Researcher: A lone glutamate stands among the many lysines on the strands of this site. The target is the ribosomal processing cysteine protease Prp from Petrotogaceae, and the binder is an antibody Fv.

Target sequence: MVKVSFYNKKVILKGHAMHGDYGQDIVCSAISSISQYTAEFLKKEKLGSYKKKNGYLKIEYSNDELSLKIIEHMKEAMISIEKDYPGNVKVEVKNK

Starting design: VH: EVQLVESGGGLVQPGGSLRLSCAASGFTSYYSAFHWVRQAPGKGLEWVAYIRIINGDIDYADSVKGRFTISADTSKNTAYLQMNSLRAEDTAVYYCAREELLSLSDNGEQSDYWGQGTLVTVSS VL: DIQMTQSPSSLSASVGDRVTITCRASQDIFDELAWYQQKPGKAPKLLIYSVNELTSGVPSRFSGSGSGTDFTLTISSLQPEDFATYYCQQEFSSPDTFGQGTKVEIK

Here is the predicted structure of the unmutated complex.
């Protein structure tokens, strides 16, 4: 199971889907692709940074309009995956 | 070699001000954060403030909010801590630390560098 | 603020002993925990980040474990240079609080 936790200025992803060798599981591939794309986009635009290790990803972002928009789209994508695979993905939205 | 050198400590009366500097050398990454951490005599470590270079994000410990201001000059690779309205409980050795955030080099490797500390004494 | 509680506050040990220090967070901090070593008159030194990742140059006798709220630093065979004070720190949410420290002394 992968837990995706959205905070005010950061997103934390933890679980088996976040280790360096993603499996053949379509859910793991979807989570990894969306999260790493978002992380790299924010880093390249100089709007954020990320920390990654096996089974763990933290994305930090600024509060500008573009960053907030890309994070909202990431959240919507993760919720959509959670709806289809509730045993594989848990999305949490925290008030921080 | 990576080095951090704090300066600006000294003796000051309550209500006074000091400005600490943390000069960094040997770094090439702009993904760093500067932290200030203090240690009162005979006590443990207390985190004070940080500034993240990539986006200018800043935060403070509640004990110093409204009195201390962190800033950075990226052209000089230097962080500053402006300390106003100093109190006796602010007496400590102030360390500057630089955290390498997810690095230009590799897959989540993290390093941390600390200066020697500078003593601030606030006495009546 | 997230409180970090270390146990014990101090301990006495002999060279060669296995030493275990615990750190408990007041809320889930995921893997955002670091361990520092500090010797008298010196700045702290980062030993372990992200719970269990050894910093370059740190001897393999140091290890970290735990997740969420309960974390452990272990020194498998204490050496003379390991007598110091050890701090945990959470990096999950500002302020980045430290534990109160654990002093490891010669028995």
């Amino acid at each position: 199971m992968v837990k995706v936790s959205f905070y005010n200025k950061k997103v934390i992803l933890k679980g088996h889907a976040m280790h360096g060798d993603y499996g053949q599981d379509i859910v793991c591939s979807a989570i990894s692709s969306i999260s790493q794309y978002t992380a790299e986009f924010l880093k390249k635009e100089k709007l954020g940074s990320y920390k990654k290790k096996n089974g763990y990803l933290k994305i930090e972002y600024s509060n500008d309009e573009l960053s907030l928009k890309i994070i909202e789209h990431m959240k919507e994508a993760m919720i959509s995956i959670e709806k289809d695979y509730p045993g594989n993905v848990k999305v949490e939205v925290k008030n921080k | 070699e990576v080095q951090l050198v704090e300066s600006g400590g000294g003796l000051v009366q309550p209500g006074g001000s000091l400005r600490l500097s943390c000069a960094a050398s040997g770094f090439t990454s702009y993904y760093s954060a500067f932290h200030w951490v203090r240690q009162a005599p005979g006590k443990g470590l207390e985190w004070v403030a940080y500034i993240r270079i990539i986006n200018g994000d800043i935060d403070y410990a509640d004990s110093v909010k409204g009195r201390f201001t962190i800033s950075a000059d990226t052209s000089k690779n230097t962080a500053y801590l402006q300390m106003n309205s100093l109190r006796a409980e602010d007496t400590a050795v102030y360390y500057c630390a630089r955290e390498e955030l997810l690095s230009l080099s590799d897959n989540g490797e993290q390093s941390d560098y600390w200066g020697q500390g500078t003593l601030v004494t606030v006495s009546s | 603020d997230i409180q970090m509680t270390q146990s014990p506050s101090s301990l006495s040990a002999s060279v060669g002993d296995r030493v275990t220090i615990t750190c408990r967070a007041s809320q889930d901090i995921f893997d955002e925990l670091a361990w520092y070593q500090q010797k008298p008159g010196k700045a702290p030194k980062l030993l372990i980040y992200s719970v269990n990742e050894l910093t370059s140059g740190v001897p393999s006798r140091f290890s970290g474990s735990g997740s969420g709220t309960d974390f452990t630093l272990t020194i498998s065979s204490l050496q003379p240079e390991d007598f110091a004070t050890y701090y945990c720190q959470q990096e999950f949410s500002s302020p980045d609080t430290f534990g109160q420290g654990t002093k490891v002394e010669i028995k």

How do they meet?

Modeller: All structures and binding changes here are a computational model's predictions, not observations. Numbering is sequential along each chain; binder residues carry VH or VL, and unlabelled residues are the target's. VH R52 pairs with that glutamate, E60, while VH D57, VL D31 and VL E32 pair with lysines. VL F30 and VL F92 rest on Y7 and I12, and VH Y30, VH Y31 and VH I54 lie against K43 or K46.

Researcher: What does VH R52→E do in CDR-H2?

Modeller: The variant ranks lower than the start. Arginine forms a salt bridge with E60, whereas with glutamate the model finds no reliable placement for the binder. Losing the positive partner for E60 is the likely cause.

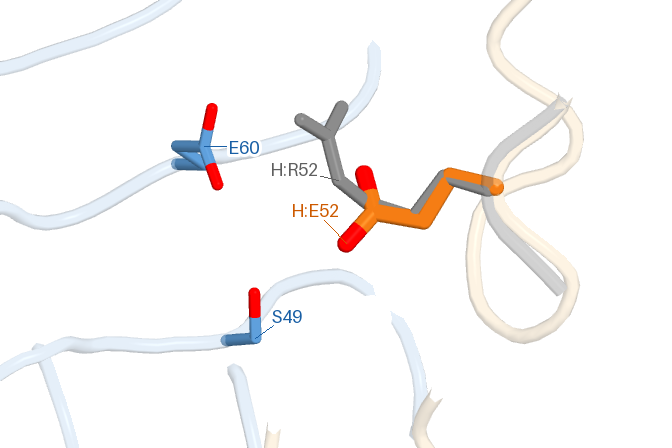
VH R52→E overlaid on the earlier pose near target S49 and E60, with the old side chain gray, the new one orange and target residues blue. Throughout, dashed lines are the polar contacts of just the one model drawn; the text follows the consensus of the predictions, so the two can differ.

Researcher: And VL D28→T in CDR-L1?

Modeller: It underperforms the start in silico. The aspartate only grazes K3, yet threonine leaves the binding mode uncertain. A negative charge near so many lysines may help even without close contact.

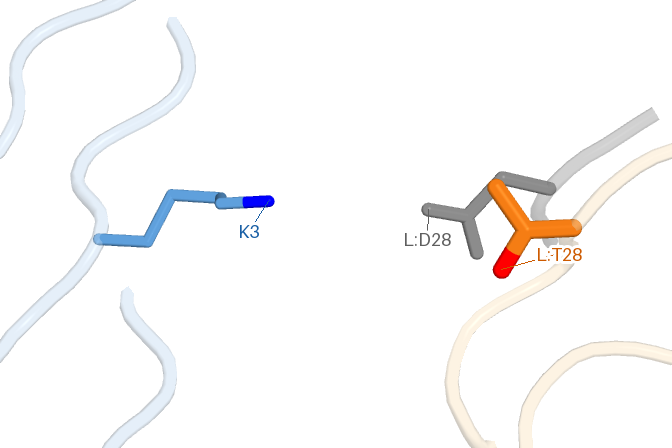
VL D28→T beside target K3.

Researcher: What about VL F92→Y in CDR-L3?

Modeller: The modelled interface deteriorates, so the start stays the running best. Phenylalanine lies against Y7, K10 and I12, with a backbone hydrogen bond to K10. The tyrosine variant has no dependable pose, perhaps because the added hydroxyl is hard to accommodate there.

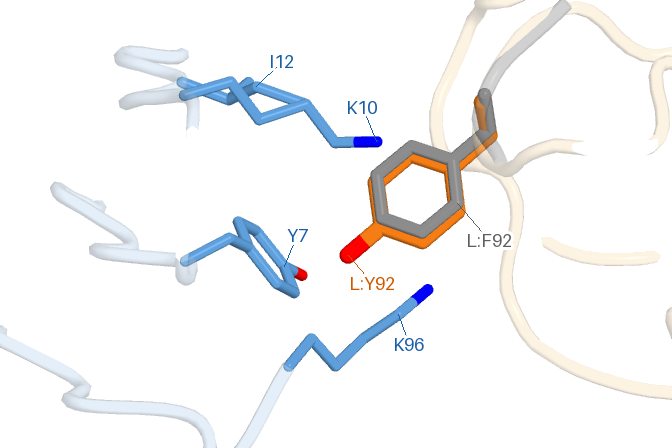
VL F92→Y overlaid on the earlier pose, with target Y7, K10, I12 and K96.

Researcher: How does VL F30→W in CDR-L1 fare?

Modeller: It ranks far higher and becomes the running best. Phenylalanine touches K3, Y7 and I12. Tryptophan keeps K3 and I12, reaches S5, K14 and Y56, and hydrogen-bonds to Y7. Its larger ring, which carries a hydrogen-bond donor, seems to suit this broad, partly polar patch. Elsewhere, VH I54 gains contact with G48.

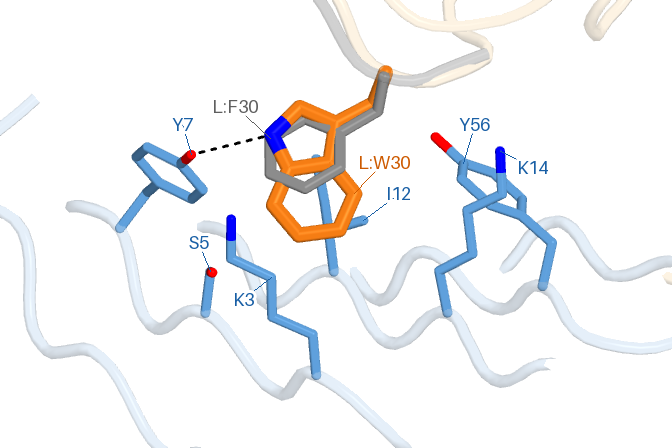
VL F30→W among target K3, S5, Y7, I12, K14 and Y56.

Researcher: What follows from VH N55→T in CDR-H2?

Modeller: The modelled interface improves, and the change is carried forward. Asparagine only brushes Y61 and S62, while threonine settles against S62, possibly helped by its compact, branched shape. VH S103 also gains packing with K51 and VL S50 a hydrogen bond to K53, though VH I54 leaves G48, so the benefit may not be purely local.

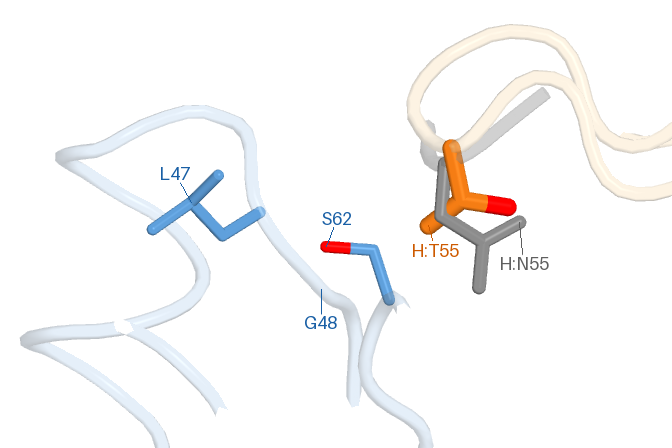
VH N55→T near target L47, G48 and S62, with the old binder overlaid on the new pose.

Researcher: And VH Y31→F in CDR-H1?

Modeller: By the model, this variant is far less likely to bind than the running best. Tyrosine lies against K43 and hydrogen-bonds to its backbone; with phenylalanine, no trustworthy pose emerges. Only the hydroxyl differs, which suggests that this bond is an important anchor.

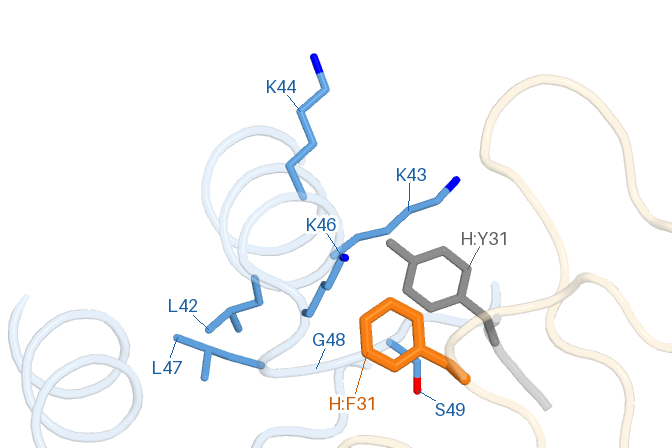
VH Y31→F beside target K43, K46, S49 and their neighbours.

Researcher: What does the framework change VL Y49→I do?

Modeller: It ranks far lower. The tyrosine has no persistent target contact, and the isoleucine variant cannot be placed reliably, so contacts do not explain the result. The ring may support nearby binding loops.

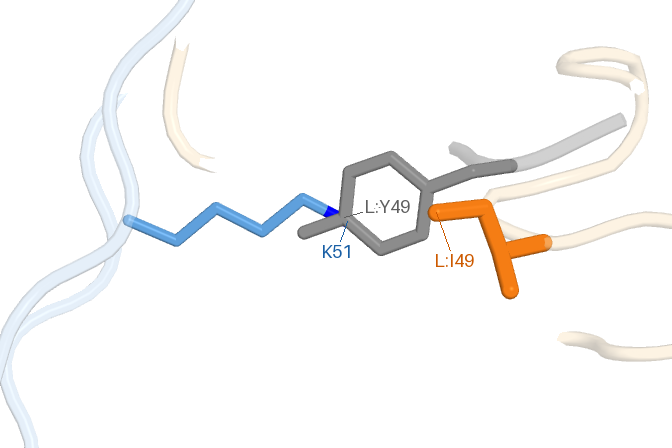
VL Y49→I with target K51.

Researcher: How about VH S103→V together with VH L104→E in CDR-H3?

Modeller: The pair outperforms the running best in silico, and both changes are kept. Like serine, valine touches K51 and makes a backbone-to-backbone hydrogen bond with Y50, but it also bonds this way with K52. Valine favors extended backbones, which may help the loop pair with this strand.

Glutamate retains leucine's packing against Y50 and adds a salt bridge with K43, despite sitting near the like-charged E40. VH L101 gains a backbone hydrogen bond to S49, VH Y31 reaches S49, and VH D106 meets K53. Neither change can take the credit alone.

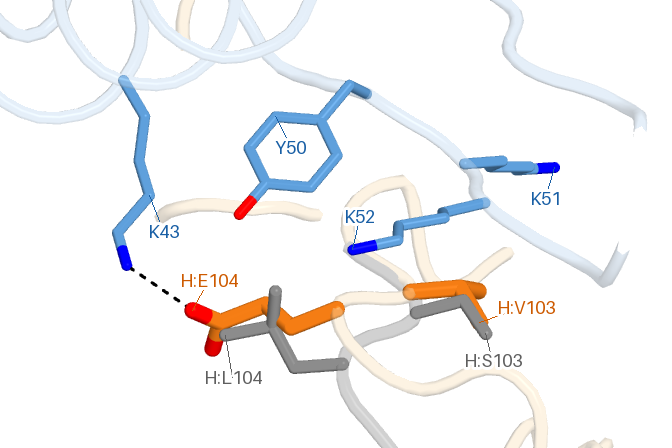
VH S103→V and VH L104→E with target K43, Y50, K51 and K52.

Researcher: In the same loop, what about VH L101→K?

Modeller: The modelled interface deteriorates sharply. Leucine's backbone bond to S49 gives way to a salt bridge with E60, but the lysine also lies near the positive K58. The binder shifts, separating VH Y31 from K43 and VH I54 from K46. The new bridge apparently cannot repay that disruption.

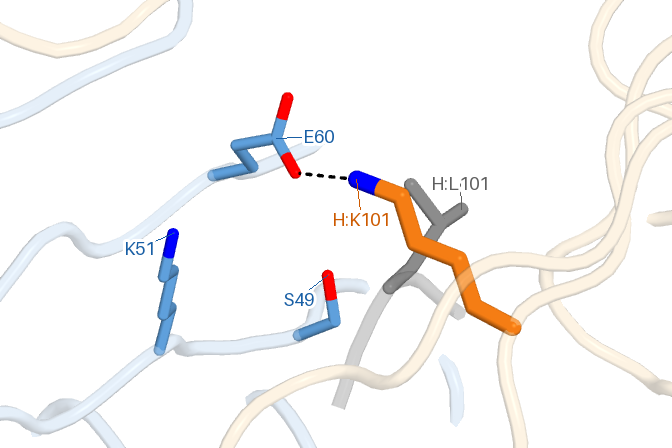
VH L101→K near target S49, K51 and E60.

Researcher: What happens with VL W30→R?

Modeller: It underperforms heavily in silico. Arginine keeps the hydrogen bond to Y7 and pairs with E92, but gives up tryptophan's broad packing and brings positive charge near K3 and K94. VL D31 loses its links to K53 and Y56, although VL E53 gains a salt bridge with target K53. The patch seems to prefer a wide, neutral ring.

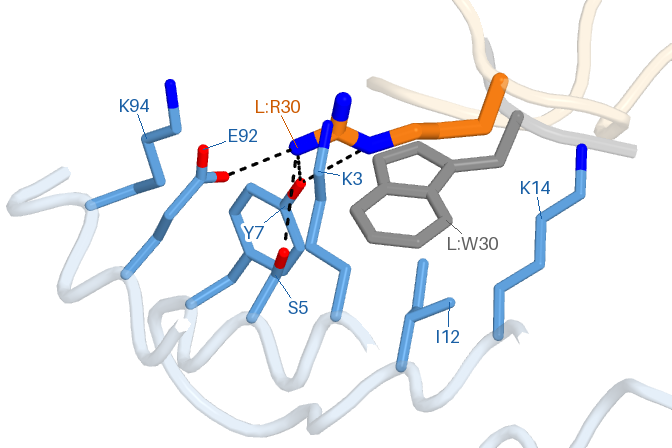
VL W30→R with target K3, Y7, I12, E92 and K94.

Researcher: And VH I54→V in CDR-H2 combined with VL W30→R?

Modeller: That ranks far below the running best. Valine touches K46 as isoleucine does, while arginine again trades broad packing for Y7 and E92 contacts near like charges. The arginine alone causes a large drop, so little can be concluded about valine.

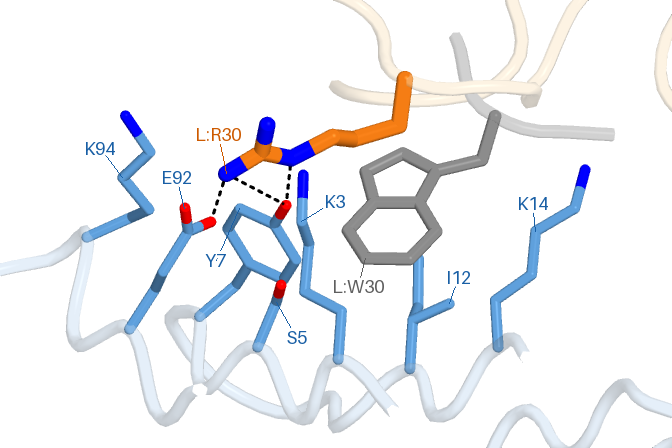
VL W30→R in the paired variant, with target K3, Y7, E92 and K94.

Researcher: What about VH L101→K with VL E32→D in CDR-L1?

Modeller: Binding is much less likely, by the model. Lysine again swaps the S49 bond for E60. The shorter aspartate keeps glutamate's bridge to K58 and adds one to K10, but loses the packing and hydrogen bond with Y56. The pose moves, parting VH Y31 from K43 and breaking a salt bridge between VH E99 and K51. Aspartate's own share is unclear, since the lysine is costly by itself.

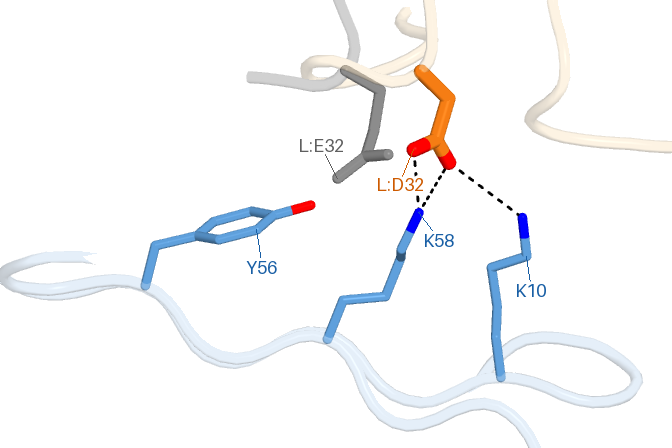
VL E32→D with target K10, Y56 and K58.

Researcher: How does VH R52→L compare?

Modeller: It ranks much lower. Leucine cannot replace the salt bridge with E60, and the binder has no well-defined placement. Removing the positive charge, without reversing it, appears enough to do harm.

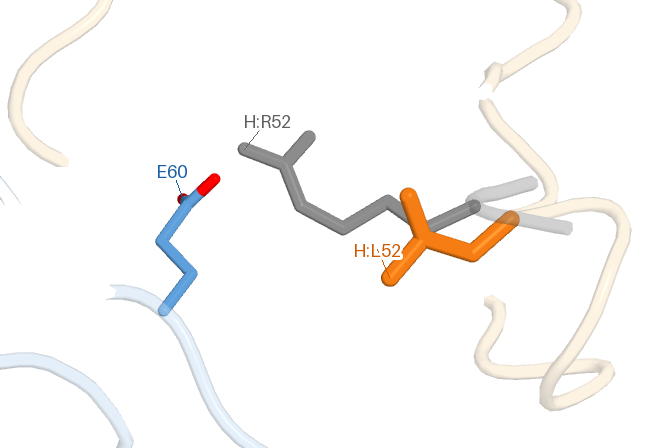
VH R52→L overlaid on the earlier pose beside target E60.

Researcher: And VL E32→Q?

Modeller: The modelled interface deteriorates greatly. Glutamate holds Y56 and K58, whereas glutamine turns to hydrogen bonds with Y7 and K10. In the shifted pose, VL W30 leaves K3 and S5, and VH Y31 loses its bond to K43. The two side chains are similar in size, so the charge probably helps hold the binder in register.

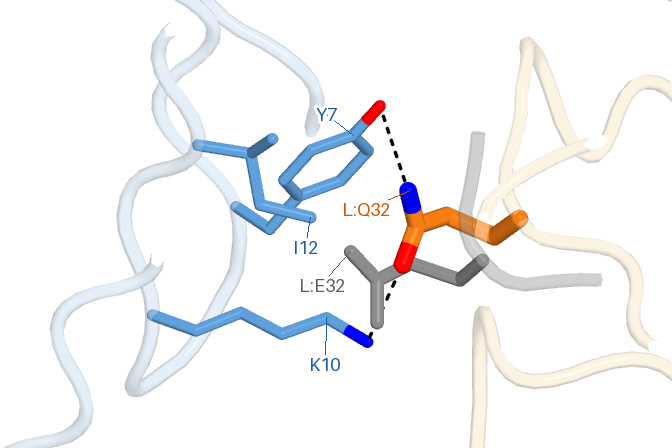
VL E32→Q near target Y7, K10 and I12, with the old binder overlaid on the new pose.

Researcher: What does VH D57→E do in CDR-H2?

Modeller: It ranks about level, and the running best keeps aspartate. Either acid bridges to K9, suggesting that this loop lysine tolerates both lengths. VH Y31 and VH L101 lose their S49 contacts at no evident cost.

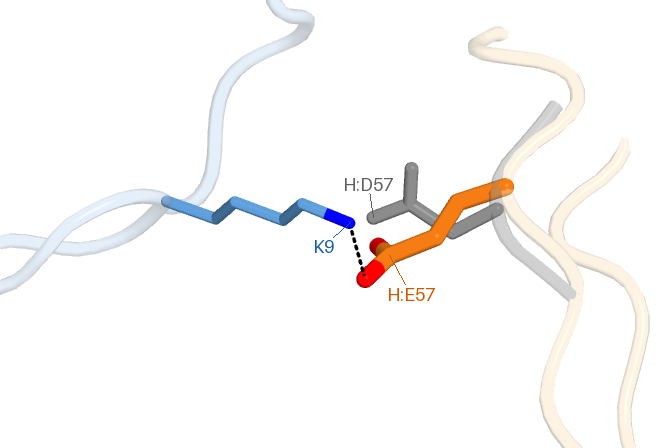
VH D57→E beside target K9.

Researcher: How about VH R52→Y?

Modeller: It underperforms by a wide margin in silico. Tyrosine touches E60 and hydrogen-bonds to it, but offers no salt bridge. The binder moves, bringing VH E99 near the like-charged E60 and costing VH Y31 and VL W30 some contacts. As with the other replacements here, the missing positive charge is a plausible cause.

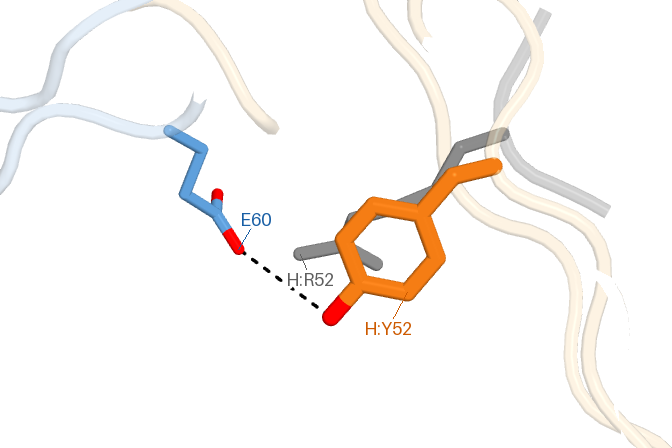
VH R52→Y beside target E60.

Researcher: And VH I54→E?

Modeller: The variant ranks lower. Isoleucine lies against K46, while glutamate moves to G48 without forming a salt bridge. Despite new CDR-H2 contacts with L47 and S49, VL W30 loses Y56 and VL D31 loses packing with K53. Here K46 may serve mainly as a hydrocarbon surface.

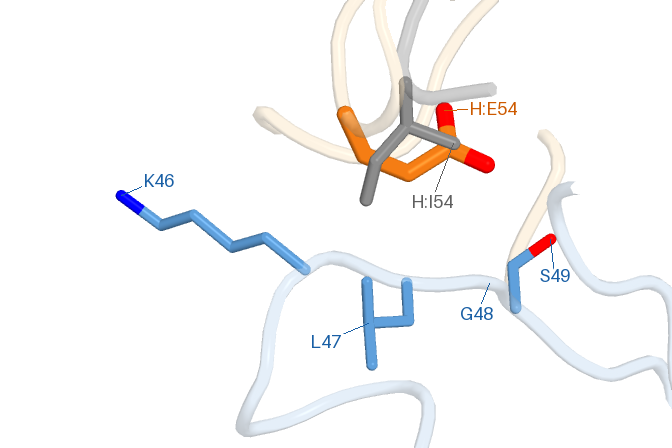
VH I54→E with target K46, L47, G48 and S49.

Researcher: What about VH S29→F in CDR-H1 with VH L101→K?

Modeller: The model makes it less likely to bind than the running best. Neither serine nor phenylalanine holds a lasting target contact. Lysine loses the S49 bond and sits near K58, while VH L102 leaves K43 and VL E32 replaces VH E99 as the partner of K51. The drop is milder than with lysine alone, for reasons the contacts leave unclear.

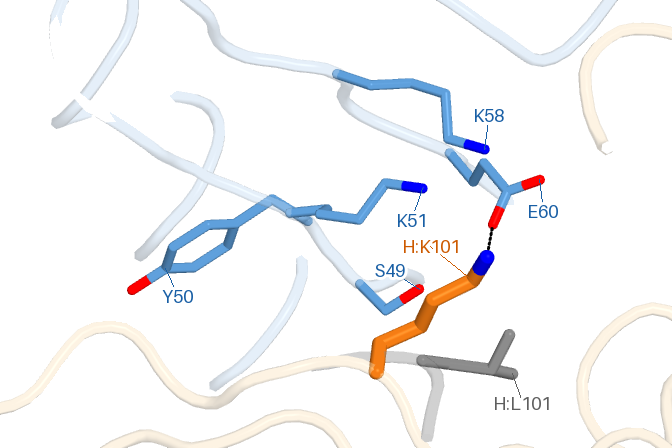
VH L101→K with target S49, Y50, K51, K58 and E60.

Researcher: Which design is best overall?

Modeller: The one combining VL F30→W, VH N55→T, VH S103→V and VH L104→E. It ranks far higher than the start and has a confidently predicted interface, though whether it really binds is unknown.

Final design: VH: EVQLVESGGGLVQPGGSLRLSCAASGFTSYYSAFHWVRQAPGKGLEWVAYIRIITGDIDYADSVKGRFTISADTSKNTAYLQMNSLRAEDTAVYYCAREELLVESDNGEQSDYWGQGTLVTVSS VL: DIQMTQSPSSLSASVGDRVTITCRASQDIWDELAWYQQKPGKAPKLLIYSVNELTSGVPSRFSGSGSGTDFTLTISSLQPEDFATYYCQQEFSSPDTFGQGTKVEIK

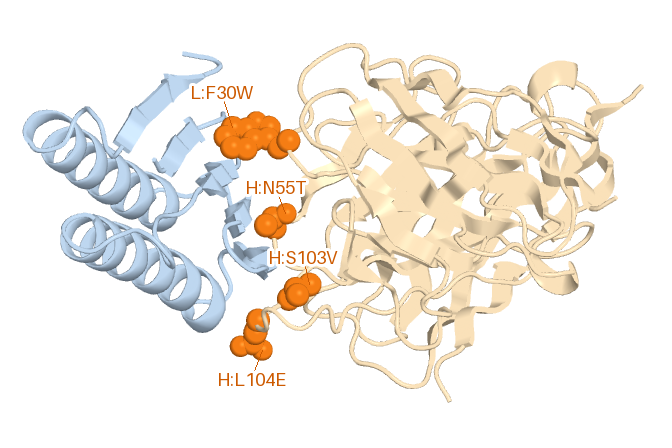
The whole final complex, with the target pale blue, the binder pale orange and side chains that differ from the start as orange spheres.

Researcher: So what does this target want from a binder?

Modeller: The predictions favor acids facing its lysines, at VL D31, VL E32, VH E99 and VH D57, where glutamate also serves, with VH R52 supplying a positive partner for E60. They favor aromatic packing too: the broad ring of VL W30 across the sheet, VL F92 without a hydroxyl, and VH Y31 with one for the backbone of K43. In CDR-H3, VH V103 and VH E104 are favored together, pairing with the strand at Y50 and K52 and bridging to K43. In CDR-H2, nonpolar VH I54 suits K46 and compact VH T55 suits S62.

They disfavor positive side chains in place of VL W30 or VH L101, neutralizing VH R52 or VL E32, and an acid in place of VH I54. VL D28 and VL Y49 look worth keeping despite little direct contact. In these models, a new salt bridge does not pay when it comes with lost packing or pulls the binder off its existing anchors.